The target is an intradiol ring-cleavage dioxygenase domain-containing protein from Actinoplanes.

Target sequence: MGHEERAAAPVMNRRAVITLDFPGPVPAICQLRPAPAAAGDRFVVQRELAPAGSGVPMMVRIRVLDALDRPLPGAVLEISQRAPEPSAPDLCGAQMTDPHGYAEFKTVFPGWDADLPAGFDVTLYLAGARDTGRFHFPAQVTGQVATLPAYRRNPAPLPPPEQPAGIMHVVPRDRYDLAAGLLATISAVTDR

Starting minibinder: MEINIDEILWSMWDLNLDDEKYNEVEYIINSAVEKGYDKISLEKIGDKVYIYKEKDGKKYTEVV

The two are predicted to dock like this:
């Protein structure tokens, strides 16, 4: 049983009582806002945004709701992010929401910038119009990720904006191993 | 409650499904959660995904 053997890498340890617990706003909600059309707009429909091993694995699950809190199916949701390595190209992809309003992405925790907290830029395409927003993470999540080798070339992270909502709910796959992956969830609300 | 969607989603992640299968499996899972199933599990055997569901002591299997 138990407490003797740890991961195969030179992990561990003792098992210091270090558990990942990421409190955040409940519920996790981002109000999207109308945006002007952008020239040269394009998106690529794909679920997998990043190659395996390029960062902390992150499953992103977003539910799109209308102003009456009803699921919004058949909308196109695009997210974009910095790669963990600052010199690498940005990562992006789009998914159509399912009958329950969900869109999911397989990616990695985003990189960040000196002026930009870690997050996803989000665009919802609906009926010829566009809404946008930005998702962020609890400061504790980014702080832990920033200690990992894949993110070593990022600057010291900024905390997320204190307002408004848009901070994702984050659950680690393994409470003792950040590199095992993170599940990030949020509801995106449109007034349309 | 009875179904931990997080564990099911990570099971899907591990199967590394192409987008079409992923969408179909996800729809089955989300629908089962909405319908109040007690248990859901997955496995991939060959090129097929077996989705095992249980509600009120009755067991169901869907194959994708």
């Amino acid at each position: 049983m138990g407490h003797e053997e740890r991961a195969a890498a030179p992990v561990m340890n003792r098992r210091a009582v270090i558990t990942l617990d990421f409190p955040g706003p409940v519920p996790a909600i981002c109000q999207l806002r109308p945006a002007p059309a952008a020239a040269g707009d394009r998106f690529v429909v794909q679920r997998e945004l990043a190659p395996a091993g390029s960062g902390v694995p992150m499953m992103v699950r977003i539910r799109v709701l209308d102003a009456l809190d009803r699921p919004l199916p058949g909308a196109v949701l695009e997210i974009s992010q910095r790669a963990p390595e600052p010199s690498a190209p940005d990562l992006c992809g789009a998914q159509m929401t399912d009958p329950h309003g969900y869109a999911e992405f397989k990616t990695v925790f985003p990189g960040w910038d000196a002026d930009l907290p870690a997050g996803f830029d989000v665009t919802l395409y609906l009926a010829g119009a566009r809404d946008t927003g930005r998702f962020h993470f609890p400061a504790q999540v980014t702080g832990q990720v920033a200690t990992l080798p894949a993110y070593r070339r990022n600057p010291a992270p900024l905390p997320p904006p204190e307002q408004p909502a848009g901070i994702m709910h984050v659950v680690p796959r393994d409470r003792y191993d950040l590199a095992a992956g993170l599940l990030a969830t949020i509801s995106a609300v449109t007034d349309r | 409650m009875e179904i931990n969607i997080d564990e099911i989603l990570w099971s899907m992640w591990d199967l590394n499904l192409d987008d079409e299968k992923y969408n179909e499996v996800e729809y089955i899972i989300n629908s089962a959660v909405e319908k109040g199933y007690d248990k859901i599990s997955l496995e991939k055997i060959g090129d097929k995904v077996y989705i095992y569901k249980e509600k009120d002591g009755k067991k169901y299997t869907e194959v994708v």

All structures and binding outcomes here are computer predictions, not measurements.

## Variant 1

Binder L9 rests on target M59, R61 and L183, E26 forms a salt bridge with target R61, and E34 touches target H100. Could L9→Y + E26→Q + E34→Q give a tighter hold?

Prediction: No, a looser hold. The binder shifts, Y9 misses L183, Q26 trades the salt bridge for a hydrogen bond to target E104, and Q34 leaves H100. Any of these losses may contribute.

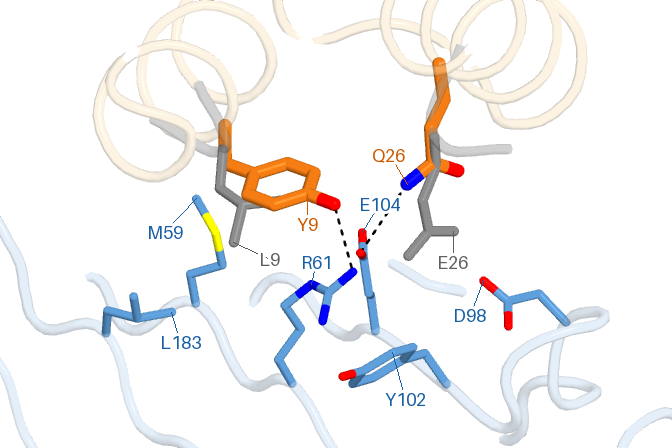
L9→Y + E26→Q near target M59, R61 and E104, with old side chains gray, new ones orange and target residues blue. Only one of the repeated predictions is pictured each time, with dashes for its possible hydrogen bonds; the text follows the consensus of the predictions, so the two can differ.

## Variant 2

Binder Y22 lies against target R47 and E104, while I51 makes no lasting target contact. How would you describe the impact of Y22→W + I51→A?

Prediction: Positive, most likely. W22 keeps tyrosine's hydrogen bond to E104 and also reaches target M59 and K106. A51 stays off the interface, so the larger ring is the likelier cause. Both replacements enter the working design.

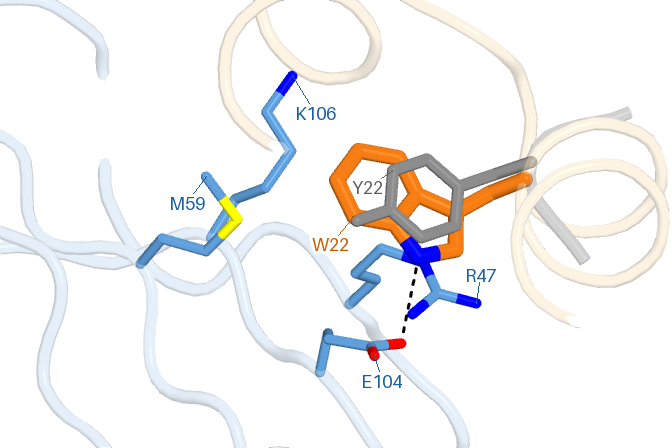
Y22→W beside target R47, M59, E104 and K106.

## Variant 3

Binder L9 touches target M59, N30 hydrogen-bonds to target R61 and D98, and S31 to target H100. Does L9→G + N30→M + S31→L compromise recognition?

Prediction: Yes, severely. No reliable bound arrangement emerges. Glycine removes a hydrophobic side chain and can destabilize helices, while methionine and leucine cannot replace those hydrogen bonds; all could matter.

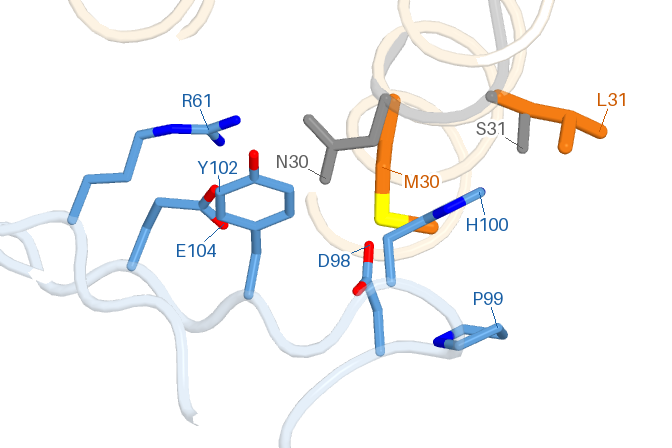
N30→M + S31→L near target R61, D98 and H100, overlaid on the earlier pose.

## Variant 4

Binder W13 covers target P57, M58, M59 and K106, and S31 bonds to target H100. Would you expect W13→Y + S31→Q to loosen the hold?

Prediction: Yes, it loosens. Y13 no longer covers P57 and M58, Q31 loses H100, and binder L9 slips off target R61 and L183. The smaller ring and the lost bond are both plausible causes.

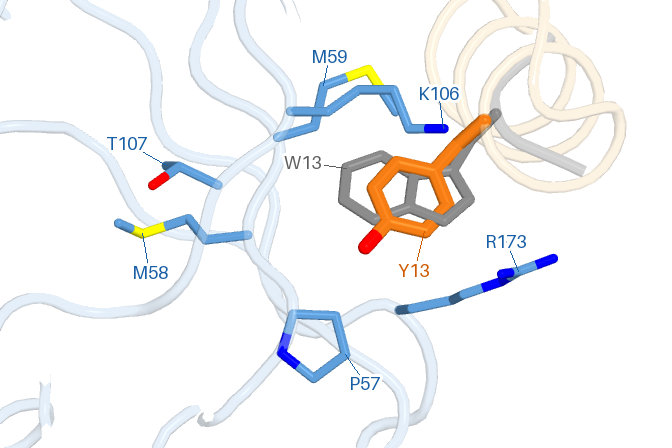
W13→Y beside target P57, M58, M59 and K106.

## Variant 5

Binder D6 touches target L183, and W22 spans target R47, M59, E104 and K106. Could D6→Y + W22→Y tighten the hold?

Prediction: No, a much looser hold. Y6 adds target V171, but Y22 gives up M59 and K106. Together with variant 2, this suggests that tryptophan's breadth matters.

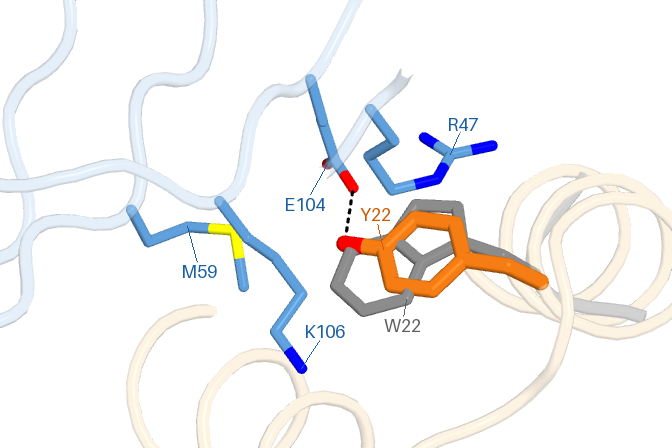
W22→Y beside target R47, M59, E104 and K106.

## Variant 6

Binder D19 pairs with target R47, and E26 presses against target D98 and E104. What impact would D19→N + E26→A have on binding?

Prediction: Positive, most likely. N19 hydrogen-bonds to target R47 and Q95, while A26 only grazes the acidic pair. Relief of charge repulsion may help, though the two effects cannot be separated. Both replacements are kept.

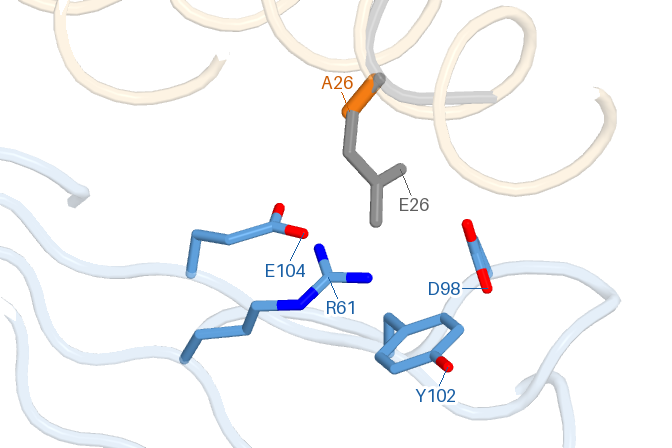
E26→A near target R61, D98 and E104.

## Variant 7

Binder D6 and E34 touch target L183 and H100, respectively. Does D6→A + E34→N compromise recognition?

Prediction: No, recognition is essentially unaffected. A6 nearly loses L183, while N34 hydrogen-bonds to target R63 and H100. The effects may be small or may cancel. The working design stays.

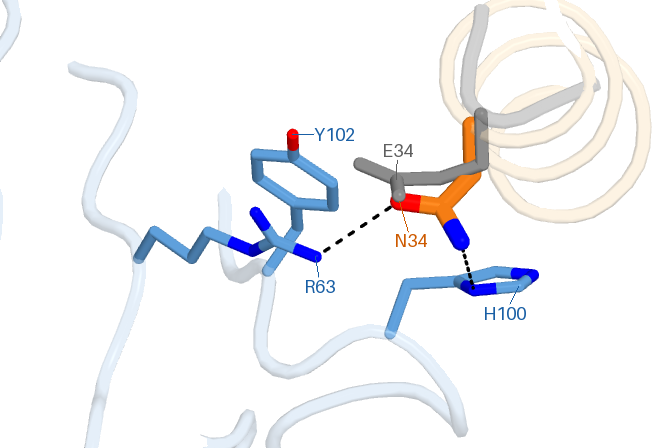
E34→N beside target R63 and H100.

## Variant 8

Binder D14 forms a salt bridge with target R173, while D6 and E34 touch target L183 and H100. Would D6→R + D14→Q + E34→Q loosen the hold?

Prediction: Yes, greatly. The binder finds no dependable placement. Variant 7 tolerated losing the charges at 6 and 34, so suspicion falls on the missing salt bridge or the added arginine.

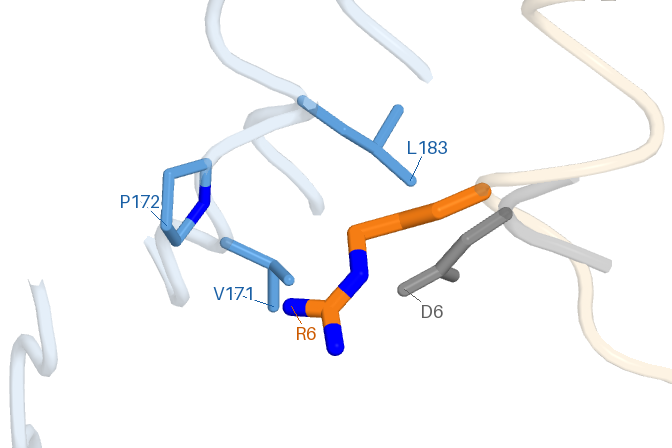
D6→R near target V171 and L183, overlaid on the earlier pose.

## Variant 9

Binder W22 spans target R47, M59, E104 and K106, Y27 touches target P99 and H100, and N30 bonds to target R61 and D98. Could W22→K + Y27→F + N30→H give a tighter hold?

Prediction: No, a far looser hold. The binder sits differently: K22 touches only R47, F27 disengages, and H30 meets only H100. Losing both the broad ring and the polar bonds probably contributes.

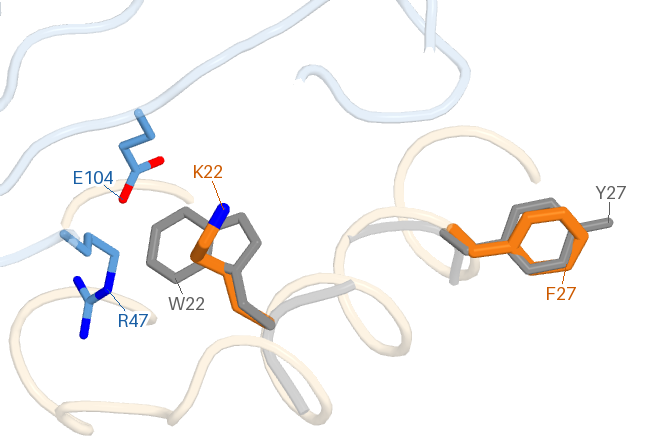
W22→K + Y27→F with target R47 and E104, the old binder overlaid on the new pose.

## Variant 10

Binder D6 rests on target L183, and E34 on target H100. How would you describe the impact of D6→A + E34→I?

Prediction: Negligible, most likely. A6 just brushes L183, and I34 still meets H100. With variant 7, this suggests that neither acid is essential. Neither replacement is kept.

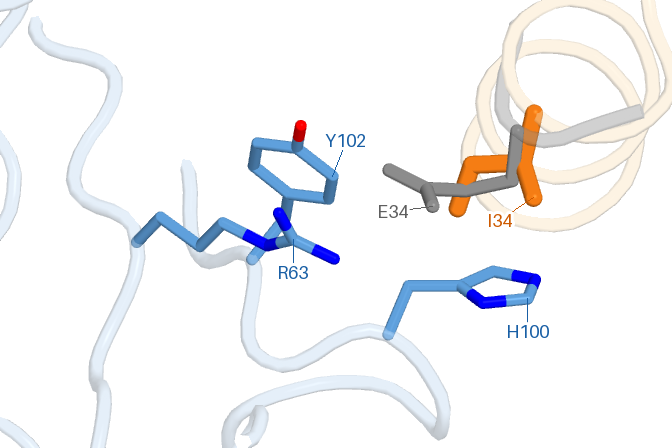
E34→I beside target R63 and H100.

## Variant 11

Binder D14 pairs with target R173, and A26 grazes target D98 and E104. Does D14→Y + A26→F compromise recognition?

Prediction: Yes, badly. No convincing complex forms. As in variant 8, the acid facing R173 is gone, but phenylalanine may also crowd the acidic patch.

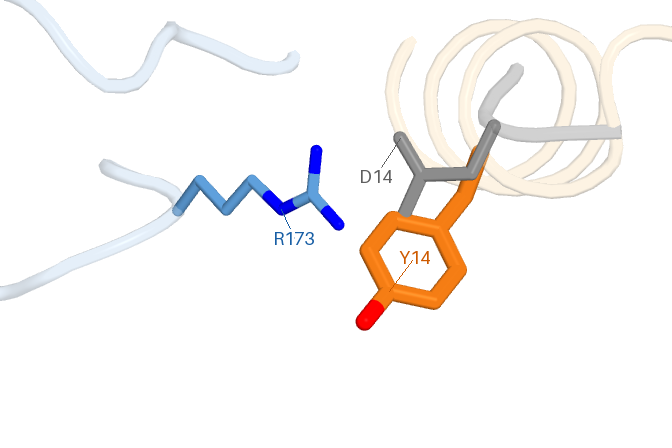
D14→Y near target R173, overlaid on the earlier pose.

## Variant 12

Binder L9 touches target M59 and L183, and N19 bonds to target R47 and Q95. Would you expect L9→V + N19→H to loosen the hold?

Prediction: Yes, markedly. V9 keeps only M59, H19 loses the hydrogen bonds, and binder W10 comes away from M59 and L183. The shorter, branched valine may unsettle this hydrophobic cluster.

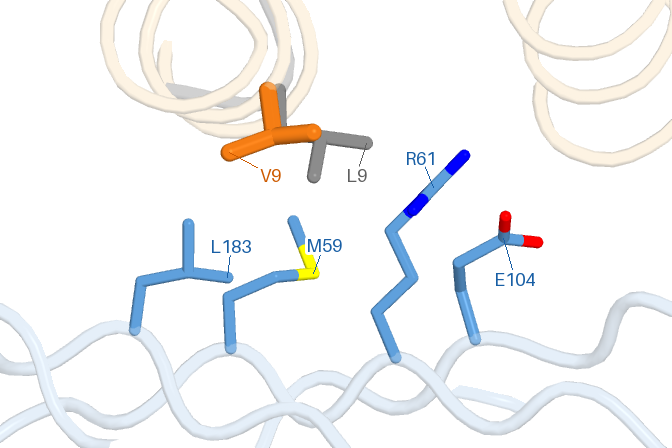
L9→V near target M59 and L183.

## Variant 13

Binder I5 skims target R61, while L9 sits on target M59 and L183. Could I5→V + L9→R tighten the hold?

Prediction: No, a looser hold. The binder shifts, with V5 still skimming R61. R9 gains a salt bridge to target E104 but loses L183 and approaches the positive R61, apparently a poor exchange.

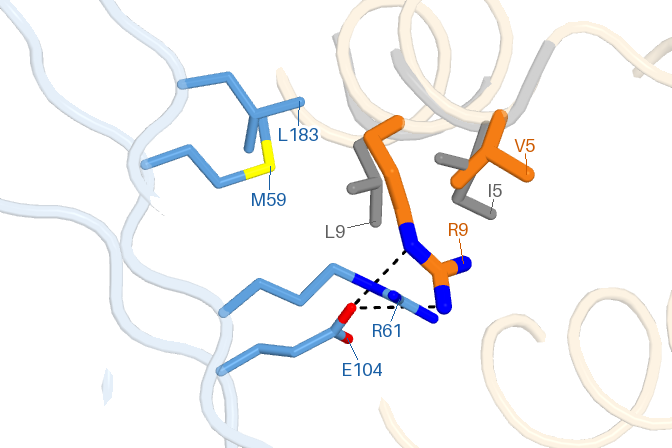
L9→R + I5→V near target M59, R61, E104 and L183.

## Variant 14

Binder N19 bonds to target R47 and Q95, and N30 to target R61 and D98. What impact would N19→H + N30→Q have?

Prediction: Negligible, most likely. H19 makes only glancing contact, while Q30 keeps the R61 bond and lies against target H100 and Y102. Since H19 is tolerated here, valine probably drove the loss in variant 12. The working design is unchanged.

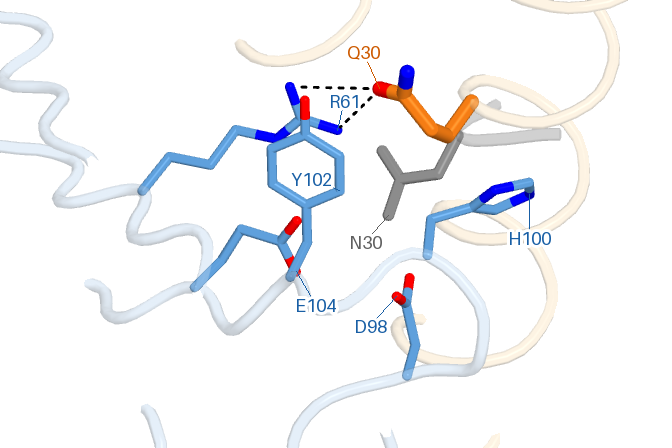
N30→Q beside target R61, D98, H100 and Y102.

## Variant 15

Binder I5 skims target R61, N23 hydrogen-bonds to target R47, and E34 touches target H100. Does I5→L + N23→D + E34→W compromise recognition?

Prediction: Yes, recognition is compromised. Yet L5 still skims R61, D23 forms a salt bridge with R47, and W34 adds target R63. These contacts do not explain the decline.

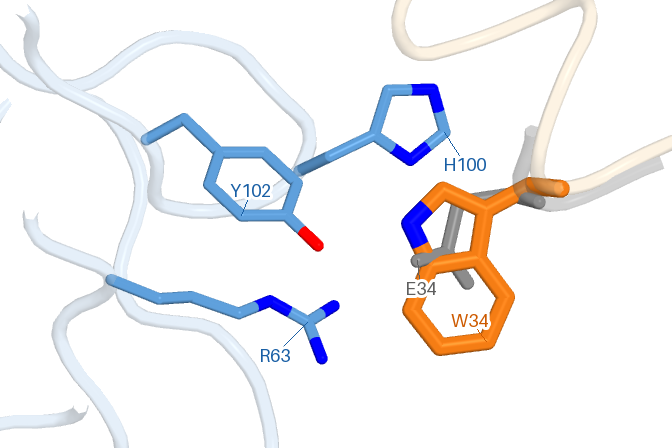
E34→W beside target R63 and H100.

## Variant 16

Binder D6 touches target L183, S11 has no lasting target contact, and S31 bonds to target H100. Would D6→E + S11→Q + S31→T loosen the hold?

Prediction: No, it tightens it. The longer E6 also reaches target V171, T31 nestles against H100 while keeping its bond, and Q11 stays off the interface. Added packing or better helix stability may help, but no replacement is isolated. All three are carried forward.

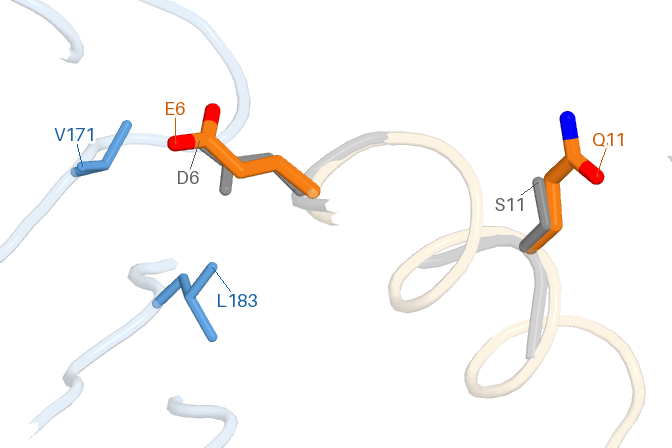
D6→E + S11→Q with target V171 and L183.

## Variant 17

Binder N23 bonds to target R47, and T31 to target H100. Could N23→W + T31→S give a tighter hold?

Prediction: No, the hold stays similar. W23 trades R47 for a bond to the backbone of target M96 and contact with target D98 and P99. S31 retains both bonding and packing with H100, so threonine seems dispensable. Neither replacement is kept.

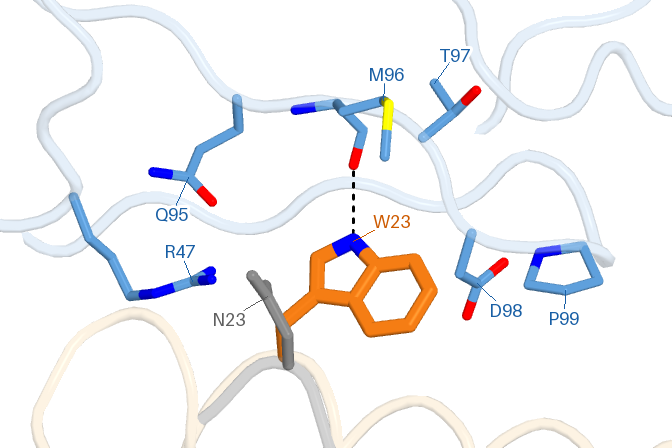
N23→W near target R47, M96, D98 and P99.

## What this target wants

The best design is variant 16, predicted to bind far better than the start. It carries D6→E + S11→Q + D19→N + Y22→W + E26→A + S31→T + I51→A.

Final sequence: MEINIEEILWQMWDLNLDNEKWNEVAYIINTAVEKGYDKISLEKIGDKVYAYKEKDGKKYTEVV

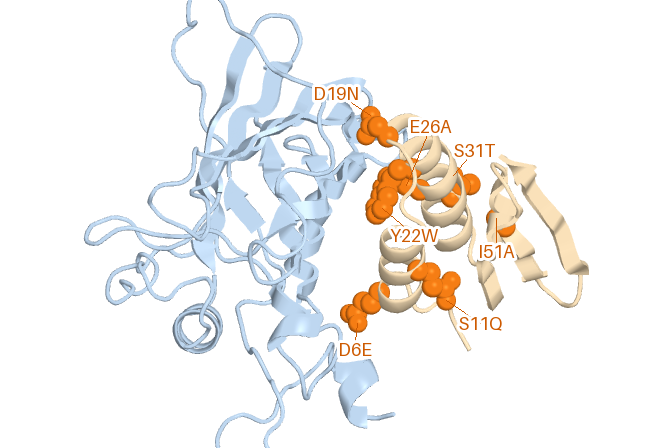
The final complex, with the target pale blue, the binder pale orange and changed side chains as orange spheres.

Every variant combined replacements, so preferences at single positions are inferences. On the binder's first helix, the predictions favor a hydrophobic cluster of L9, W10 and W13 around target M59, extending to target L183 and P57, with an acid at 14 facing target R173. W10 was never varied, so its role rests on contacts alone.

On the second helix, they favor the broad ring of W22 across target R47, M59, E104 and K106, and a small, neutral residue at 26 beside target D98 and E104. They also favor an amide at 30 for target R61 and a small hydroxyl side chain at 31 for target H100, which binder Y27 also touches. Positions 6, 19, 23 and 34 allow some variety.

The predictions argue against shrinking either tryptophan at 13 or 22, replacing L9, removing the charge at 14 or putting a bulky ring at 26. An added salt bridge or larger contact is not enough on its own to improve predicted binding.